Mutating a minibinder against a bacterial HPr family phosphocarrier protein

The surface covered by the binder, a 65-residue, three-helix miniprotein, was a largely hydrophobic patch of helices and loops on the HPr family protein, edged by polar and basic residues. All structures and changes in binding were computed, not measured.

Target sequence: MSELRAEVEVINKLGLHARAAGLLVKRAQEFKDAELHLSKDGYEVNGKSIMGVLTLAAAKGEKVLIRTSGNQAKELLDAMCKLFAAKFNEPE

Starting binder sequence: NEEIEEFVKLVKEEFIRMASGKLSPEETIKILLSMREEWEEIEEKDEELWEKVKKLADEEMLKLL

The two are predicted to dock like this:
């Protein structure tokens, strides 16, 4: 029950590389009462693991499915969507 | 164990290299896909070891942020 979903596009130039992945994971870990999974092309990773997020290898222009669950699922989903839209605070 | 520590060190070095901003998008994607293939092989051989290594590597990379 209570799995929420959103599809986002990677719009930052370098994609989910080291710095972006680190920012995503640090933000996600603030939501202790929620789980986060990211998937691309049928490959799913734990969004609270930097190694997990890096293995998604999501490049600019690719679509990522975000799934959240748990007590803070809505807040976490919103935070993740905002990070993708903000290009992980990268200038390009 | 020394093998685990060496693997974590190598992952940290790649993380720093990717974060440097000196790599093109194409170079970054090639590195990520290569790392993914290597990591999946380790996971298939020993899932318990892989989870331990992954946890240690995540902890080390978080310290860099």

The patch centred on target Ile50, Met51, Leu54 and Thr55. Each mutant was made from the running best, initially the starting binder, and compared with it.

1. The V11N+A19E+D58N+L65Y variant was scored as strongly detrimental to predicted binding. No reliable pose emerged. Binder Asp58, in helix 3, had hydrogen-bonded to target Ser49 and the backbone of Ile50 and Met51. Neutral asparagine may accept those bonds less well, although the other mutations could have contributed.

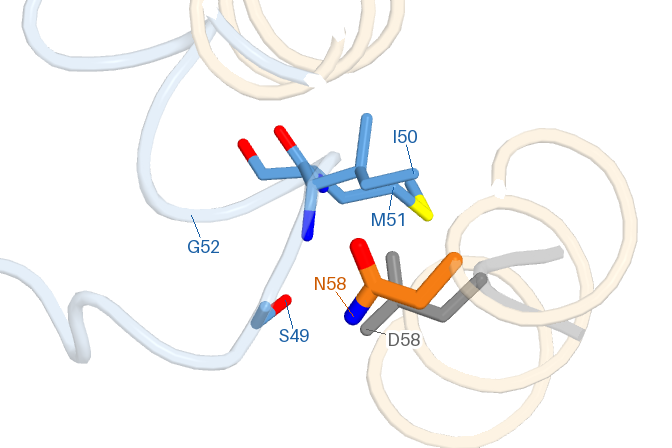
D58N overlaid on the earlier pose by target Ser49, Ile50 and Met51, with the old side chain gray, the new one orange and target residues blue. Here and below, any dashes link polar atoms that lie close in one sampled model; only those that persist from model to model count as bonds in the text.

2. When L32F+R36K+E40N+L65V was introduced, predicted binding declined sharply. The binder could not be placed with confidence. In its helix 2, Leu32 had packed against target Leu54 and Ala57, Arg36 had bonded to the target Thr55 backbone, and Glu40 to target Tyr43. Which change mattered was unresolved.

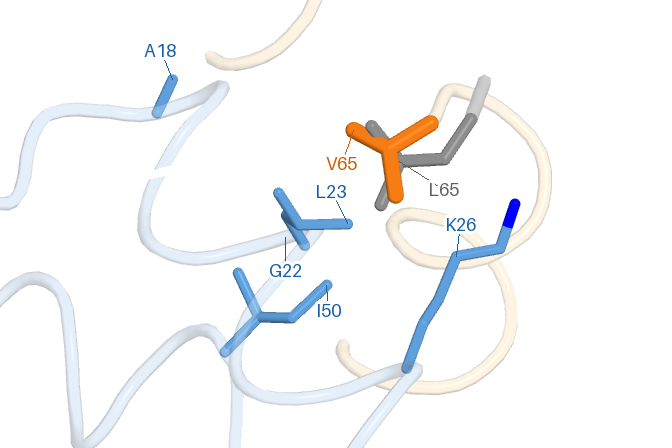
L65V near target Gly22, Lys26 and Ile50.

3. Computed against the running best, F15L+P25F+L32E+L65A was strongly negative for binding. The pose was uncertain. Binder Phe15, in helix 1, had covered target Ala18 and Ile50, and binder Pro25 had met target Lys13 and Leu14. A smaller side chain at 15, or a charge beside target Leu54, might have spoiled hydrophobic packing.

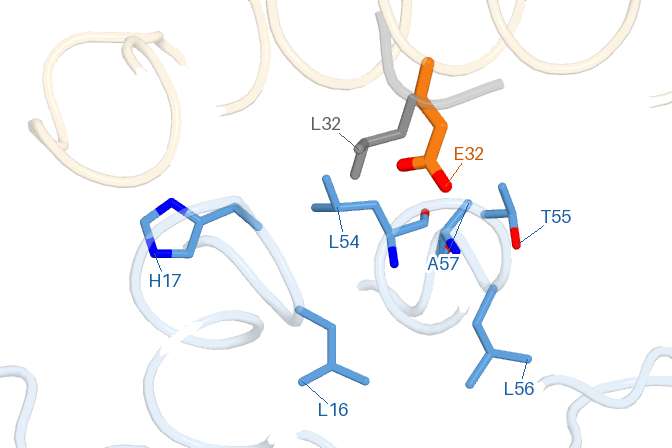
L32E overlaid on the earlier pose by target Leu54 and Ala57.

4. With T28V+R36N+A57Y+L62R in place, predicted binding was far weaker. No dependable complex was obtained. Asparagine was probably too short to replace binder Arg36 against target Tyr43 and Thr55. The mutant also added bulk where binder Ala57 had met target Met51, and charge where binder Leu62 had met target Ile50.

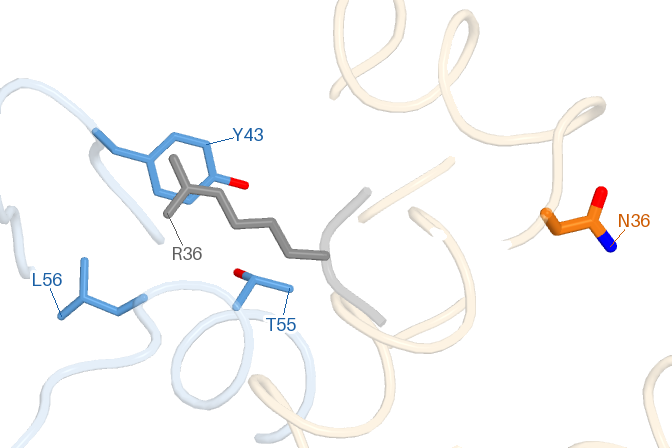
R36N overlaid on the earlier pose by target Tyr43 and Thr55.

5. The R36K+E40L+L62F+L65R mutant looked like a large step backward in the predictions. Its placement was unresolved. Leucine could not reproduce binder Glu40's hydrogen bond to target Tyr43, and lysine kept binder Arg36's charge without its flat, multiply bonding guanidinium group.

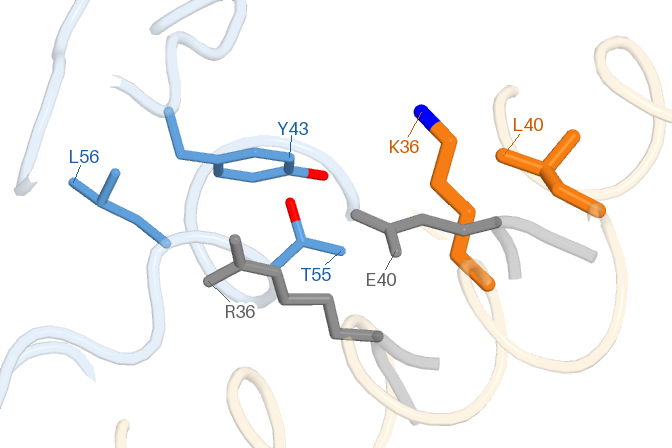
R36K+E40L overlaid on the earlier pose by target Tyr43 and Thr55.

6. Scoring predicted K54R+D58E to be highly detrimental. Both charges were conserved, yet no credible pose remained. Binder Lys54 had lain against target Met51, with binder Asp58 bonded to the adjoining backbone. Those bonds may require aspartate's exact length, though the arginine was not tested alone.

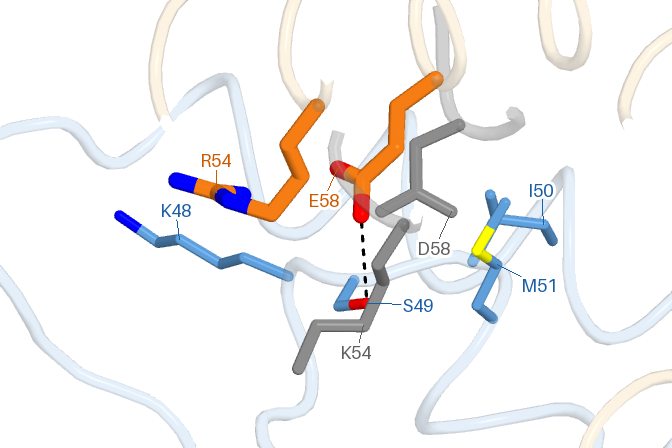
K54R+D58E near target Ser49, Ile50 and Met51.

7. On introduction of F15Y+K54W+D58I+L65Y, modelled binding fell steeply. The model did not settle on a complex. Isoleucine could not supply binder Asp58's side-chain hydrogen bonds, and tryptophan at binder position 54 may have crowded target Met51.

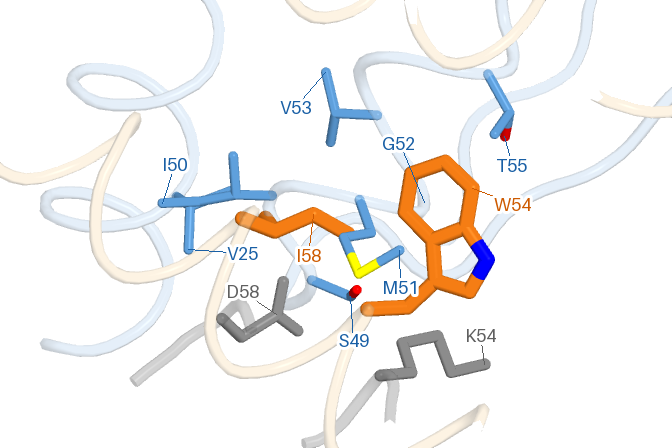
D58I+K54W overlaid on the earlier pose by target Ser49, Ile50 and Met51.

8. The computed outcome for D58L+M61E was strongly negative. No trustworthy pose was found. The pair put a nonpolar residue at binder Asp58's hydrogen-bonding site, and a charge where binder Met61 had packed on target Ile50 and Met51. Either mismatch could have been responsible.

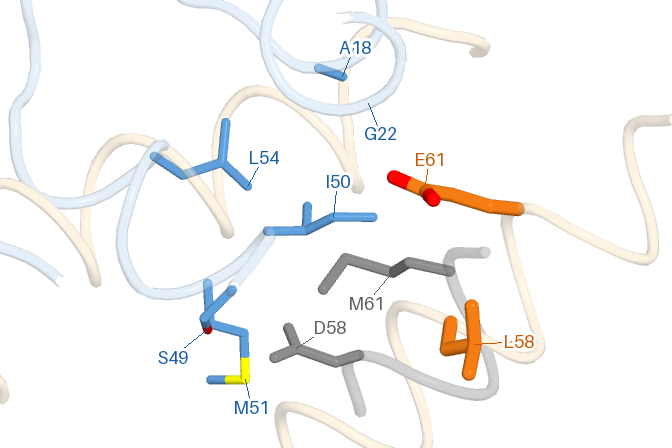
D58L+M61E overlaid on the earlier pose by target Ser49, Ile50 and Met51.

9. With L33Y+R36K in place, binding was predicted to be weaker. The pose was again doubtful. Tyrosine may have fitted poorly where binder Leu33 had touched target Ala57. Lysine at binder position 36 had also appeared in mutants 2 and 5, suggesting, without proving, a need for arginine.

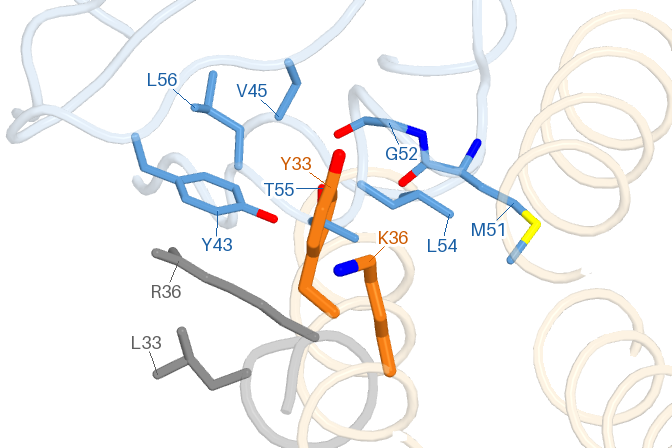
L33Y+R36K overlaid on the earlier pose by target Tyr43, Leu54 and Thr55.

10. The V11I+I29L mutant looked like a large predicted improvement and became the running best. Binder Val11, in helix 1, had only grazed target Met51, whereas isoleucine, one carbon larger, packed against it. Binder Leu29 kept its predecessor's contact with target Ala59. Fuller burial of target Met51 was a plausible explanation, but the mutations were not separated.

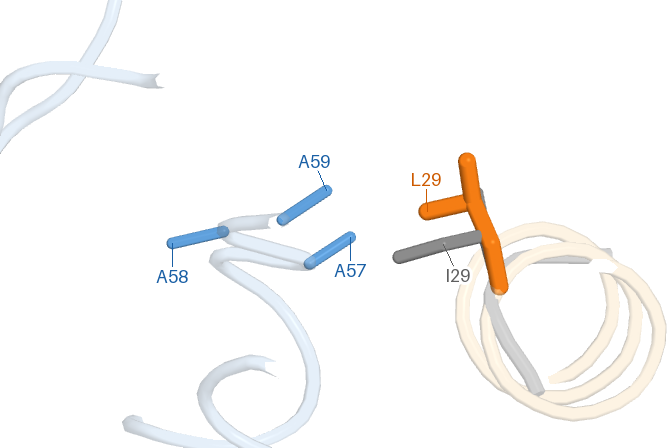
I29L near target Ala57, Ala58 and Ala59.

11. The A19L+T28V variant was scored as beneficial to predicted binding and was carried forward. Binder Leu19, in helix 1, packed against target Ala18 and Arg19, which alanine had scarcely reached. Binder Val28 met target His17 as threonine had, with a methyl replacing the hydroxyl, and binder Phe15 gained contact with target Leu54. Added nonpolar contact probably helped. T28V had also been in mutant 4, whose decline therefore more likely involved its other mutations.

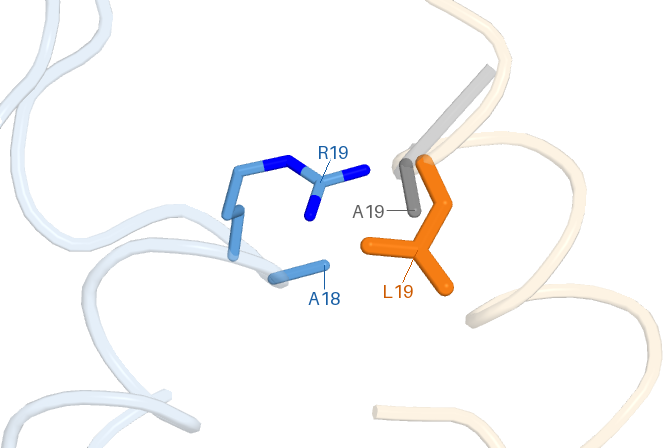
A19L near target Ala18 and Arg19.

12. When F15V+K54Y was introduced, predicted binding dropped markedly. No reliable placement resulted. Valine was unlikely to span target Ala18, Ile50 and Leu54 as binder Phe15 had, and tyrosine replaced a flexible chain beside target Met51 with a rigid ring.

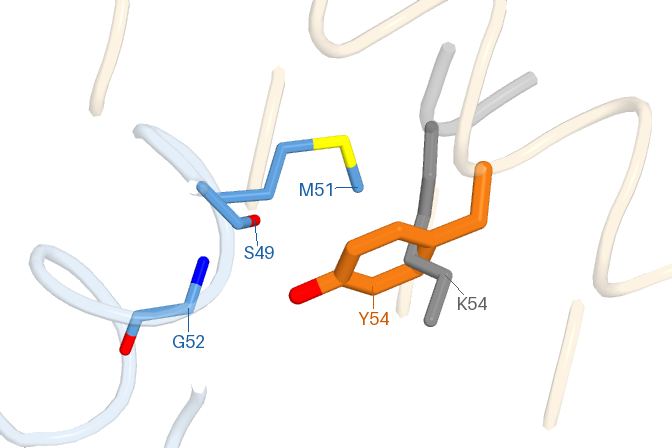
K54Y near target Ser49, Met51 and Gly52.

13. Computed against the running best, M18A+L19H+E40D+L62R was decidedly negative for binding. The complex was poorly defined. Alanine removed most of binder Met18, which had packed on target Ala18 and Leu54, while polar residues replaced binder Leu19 and Leu62 at packing sites. No single cause could be assigned.

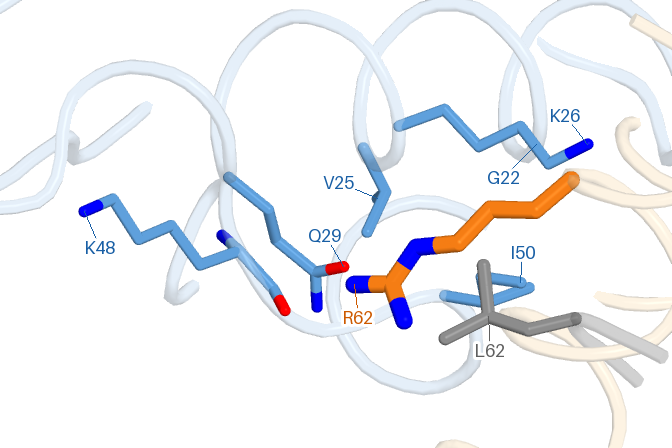
L62R overlaid on the earlier pose by target Lys26, Gln29 and Ile50.

14. With V28K+D58I in place, expected binding was much weaker. The binder took a different pose, in which neither new residue touched the target consistently. Binder Val28's packing on target His17 and binder Asp58's hydrogen bonds were gone, suggesting that one or both had helped fix the orientation.

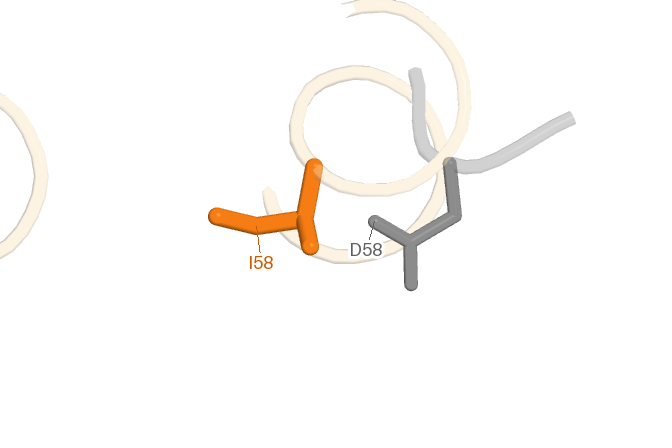
D58I with the old binder overlaid on the new pose, and no target residue close enough to draw.

15. The M18S+L23G+S24Q+L62F mutant looked like a major predicted setback. Binder Phe62 reached target Val25 and Gln29 as well as Ile50, but binder Ser18 hardly touched target Ala18, and binder loop positions 23 and 24 lost their slight contact with target Leu14. Binder Phe15 also left target Leu54, and binder Leu19 left target Ala18. The losses along helix 1 may have outweighed the gains.

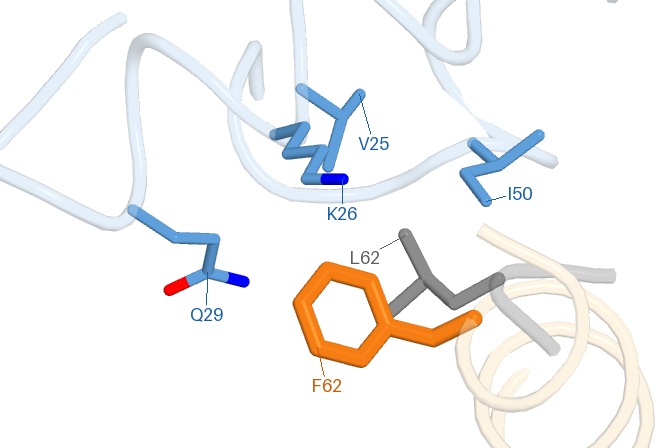
L62F near target Val25, Lys26, Gln29 and Ile50.

16. The L33F+E40D+D58Y+M61F variant was scored as severely detrimental to predicted binding. It had no well-supported pose. Aromatic rings replacing binder Asp58 and Met61 may have crowded target Ile50, and the carboxylate that had bonded to the target backbone was gone.

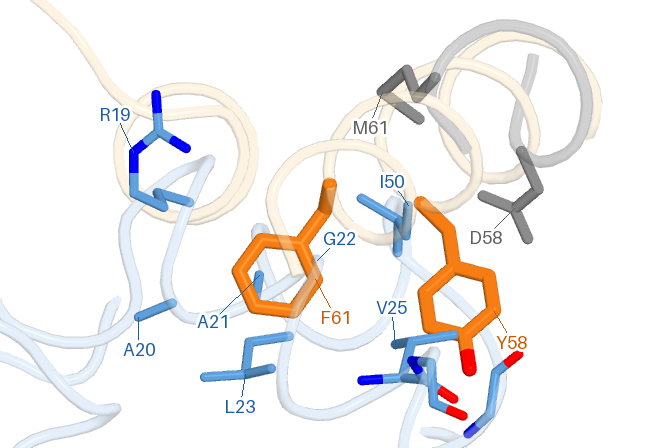
D58Y+M61F overlaid on the earlier pose by target Gly22, Val25 and Ile50.

17. When M18Q+L32N+E40Q+L65V was introduced, predicted binding improved, and the mutant became the running best. Binder Gln18 gave up methionine's contact with target Leu54 but hydrogen-bonded to the target Ala18 backbone, a reach that alanine and serine lacked. Binder Asn32 still packed on target Leu54 and Ala57, and binder Met35 replaced Phe15 against target Leu54. Binder Val65, at the C-terminus, stayed on target Gly22 and added a bond from its own backbone to target Lys26. Binder Gln40 lost the bond to target Tyr43. The new hydrogen bonds may have compensated, though no mutation was isolated and L65V had also been in the far weaker mutant 2.

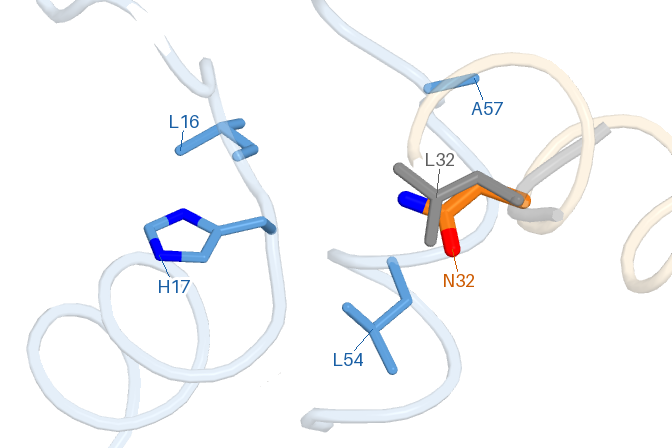
L32N near target His17, Leu54 and Ala57.

The best design overall was mutant 17, carrying V11I+M18Q+A19L+T28V+I29L+L32N+E40Q+L65V. Its interface was modelled with confidence, and it was predicted to bind far better than the starting binder.

Final binder sequence: NEEIEEFVKLIKEEFIRQLSGKLSPEEVLKINLSMREEWQEIEEKDEELWEKVKKLADEEMLKLV

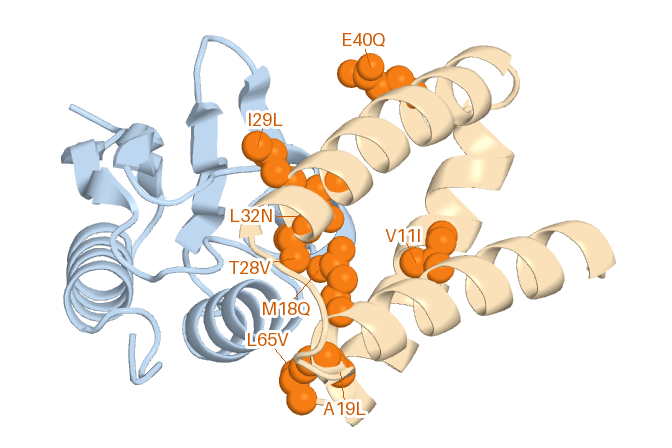
The final complex, with the target pale blue, the binder pale orange and side chains differing from the start as orange spheres.

The predictions favored nonpolar cover for target Ile50 and Met51, supplied by binder Ile11, Phe15, Trp39, Trp50, Met61, Leu62 and the aliphatic stem of Lys54. They favored aspartate at binder position 58, bonding to target Ser49 and the adjoining backbone, and arginine at 36, bonding to the backbone of target Thr55 and Leu56 despite the like charge of nearby target Lys40. Every mutant that replaced binder Phe15, Arg36, Lys54 or Asp58 fared worse, although each carried other mutations.

Around this core, the predictions favored medium-sized aliphatic residues at binder positions 19, 28 and 29, and accommodated neutral amides at 18, 32 and 40, with the hydrogen bond to target Tyr43 apparently dispensable. They argued against shortening binder positions 15 or 18, adding aromatic bulk in helix 3 beside target Ile50 and Met51, and placing new charges at hydrophobic contacts.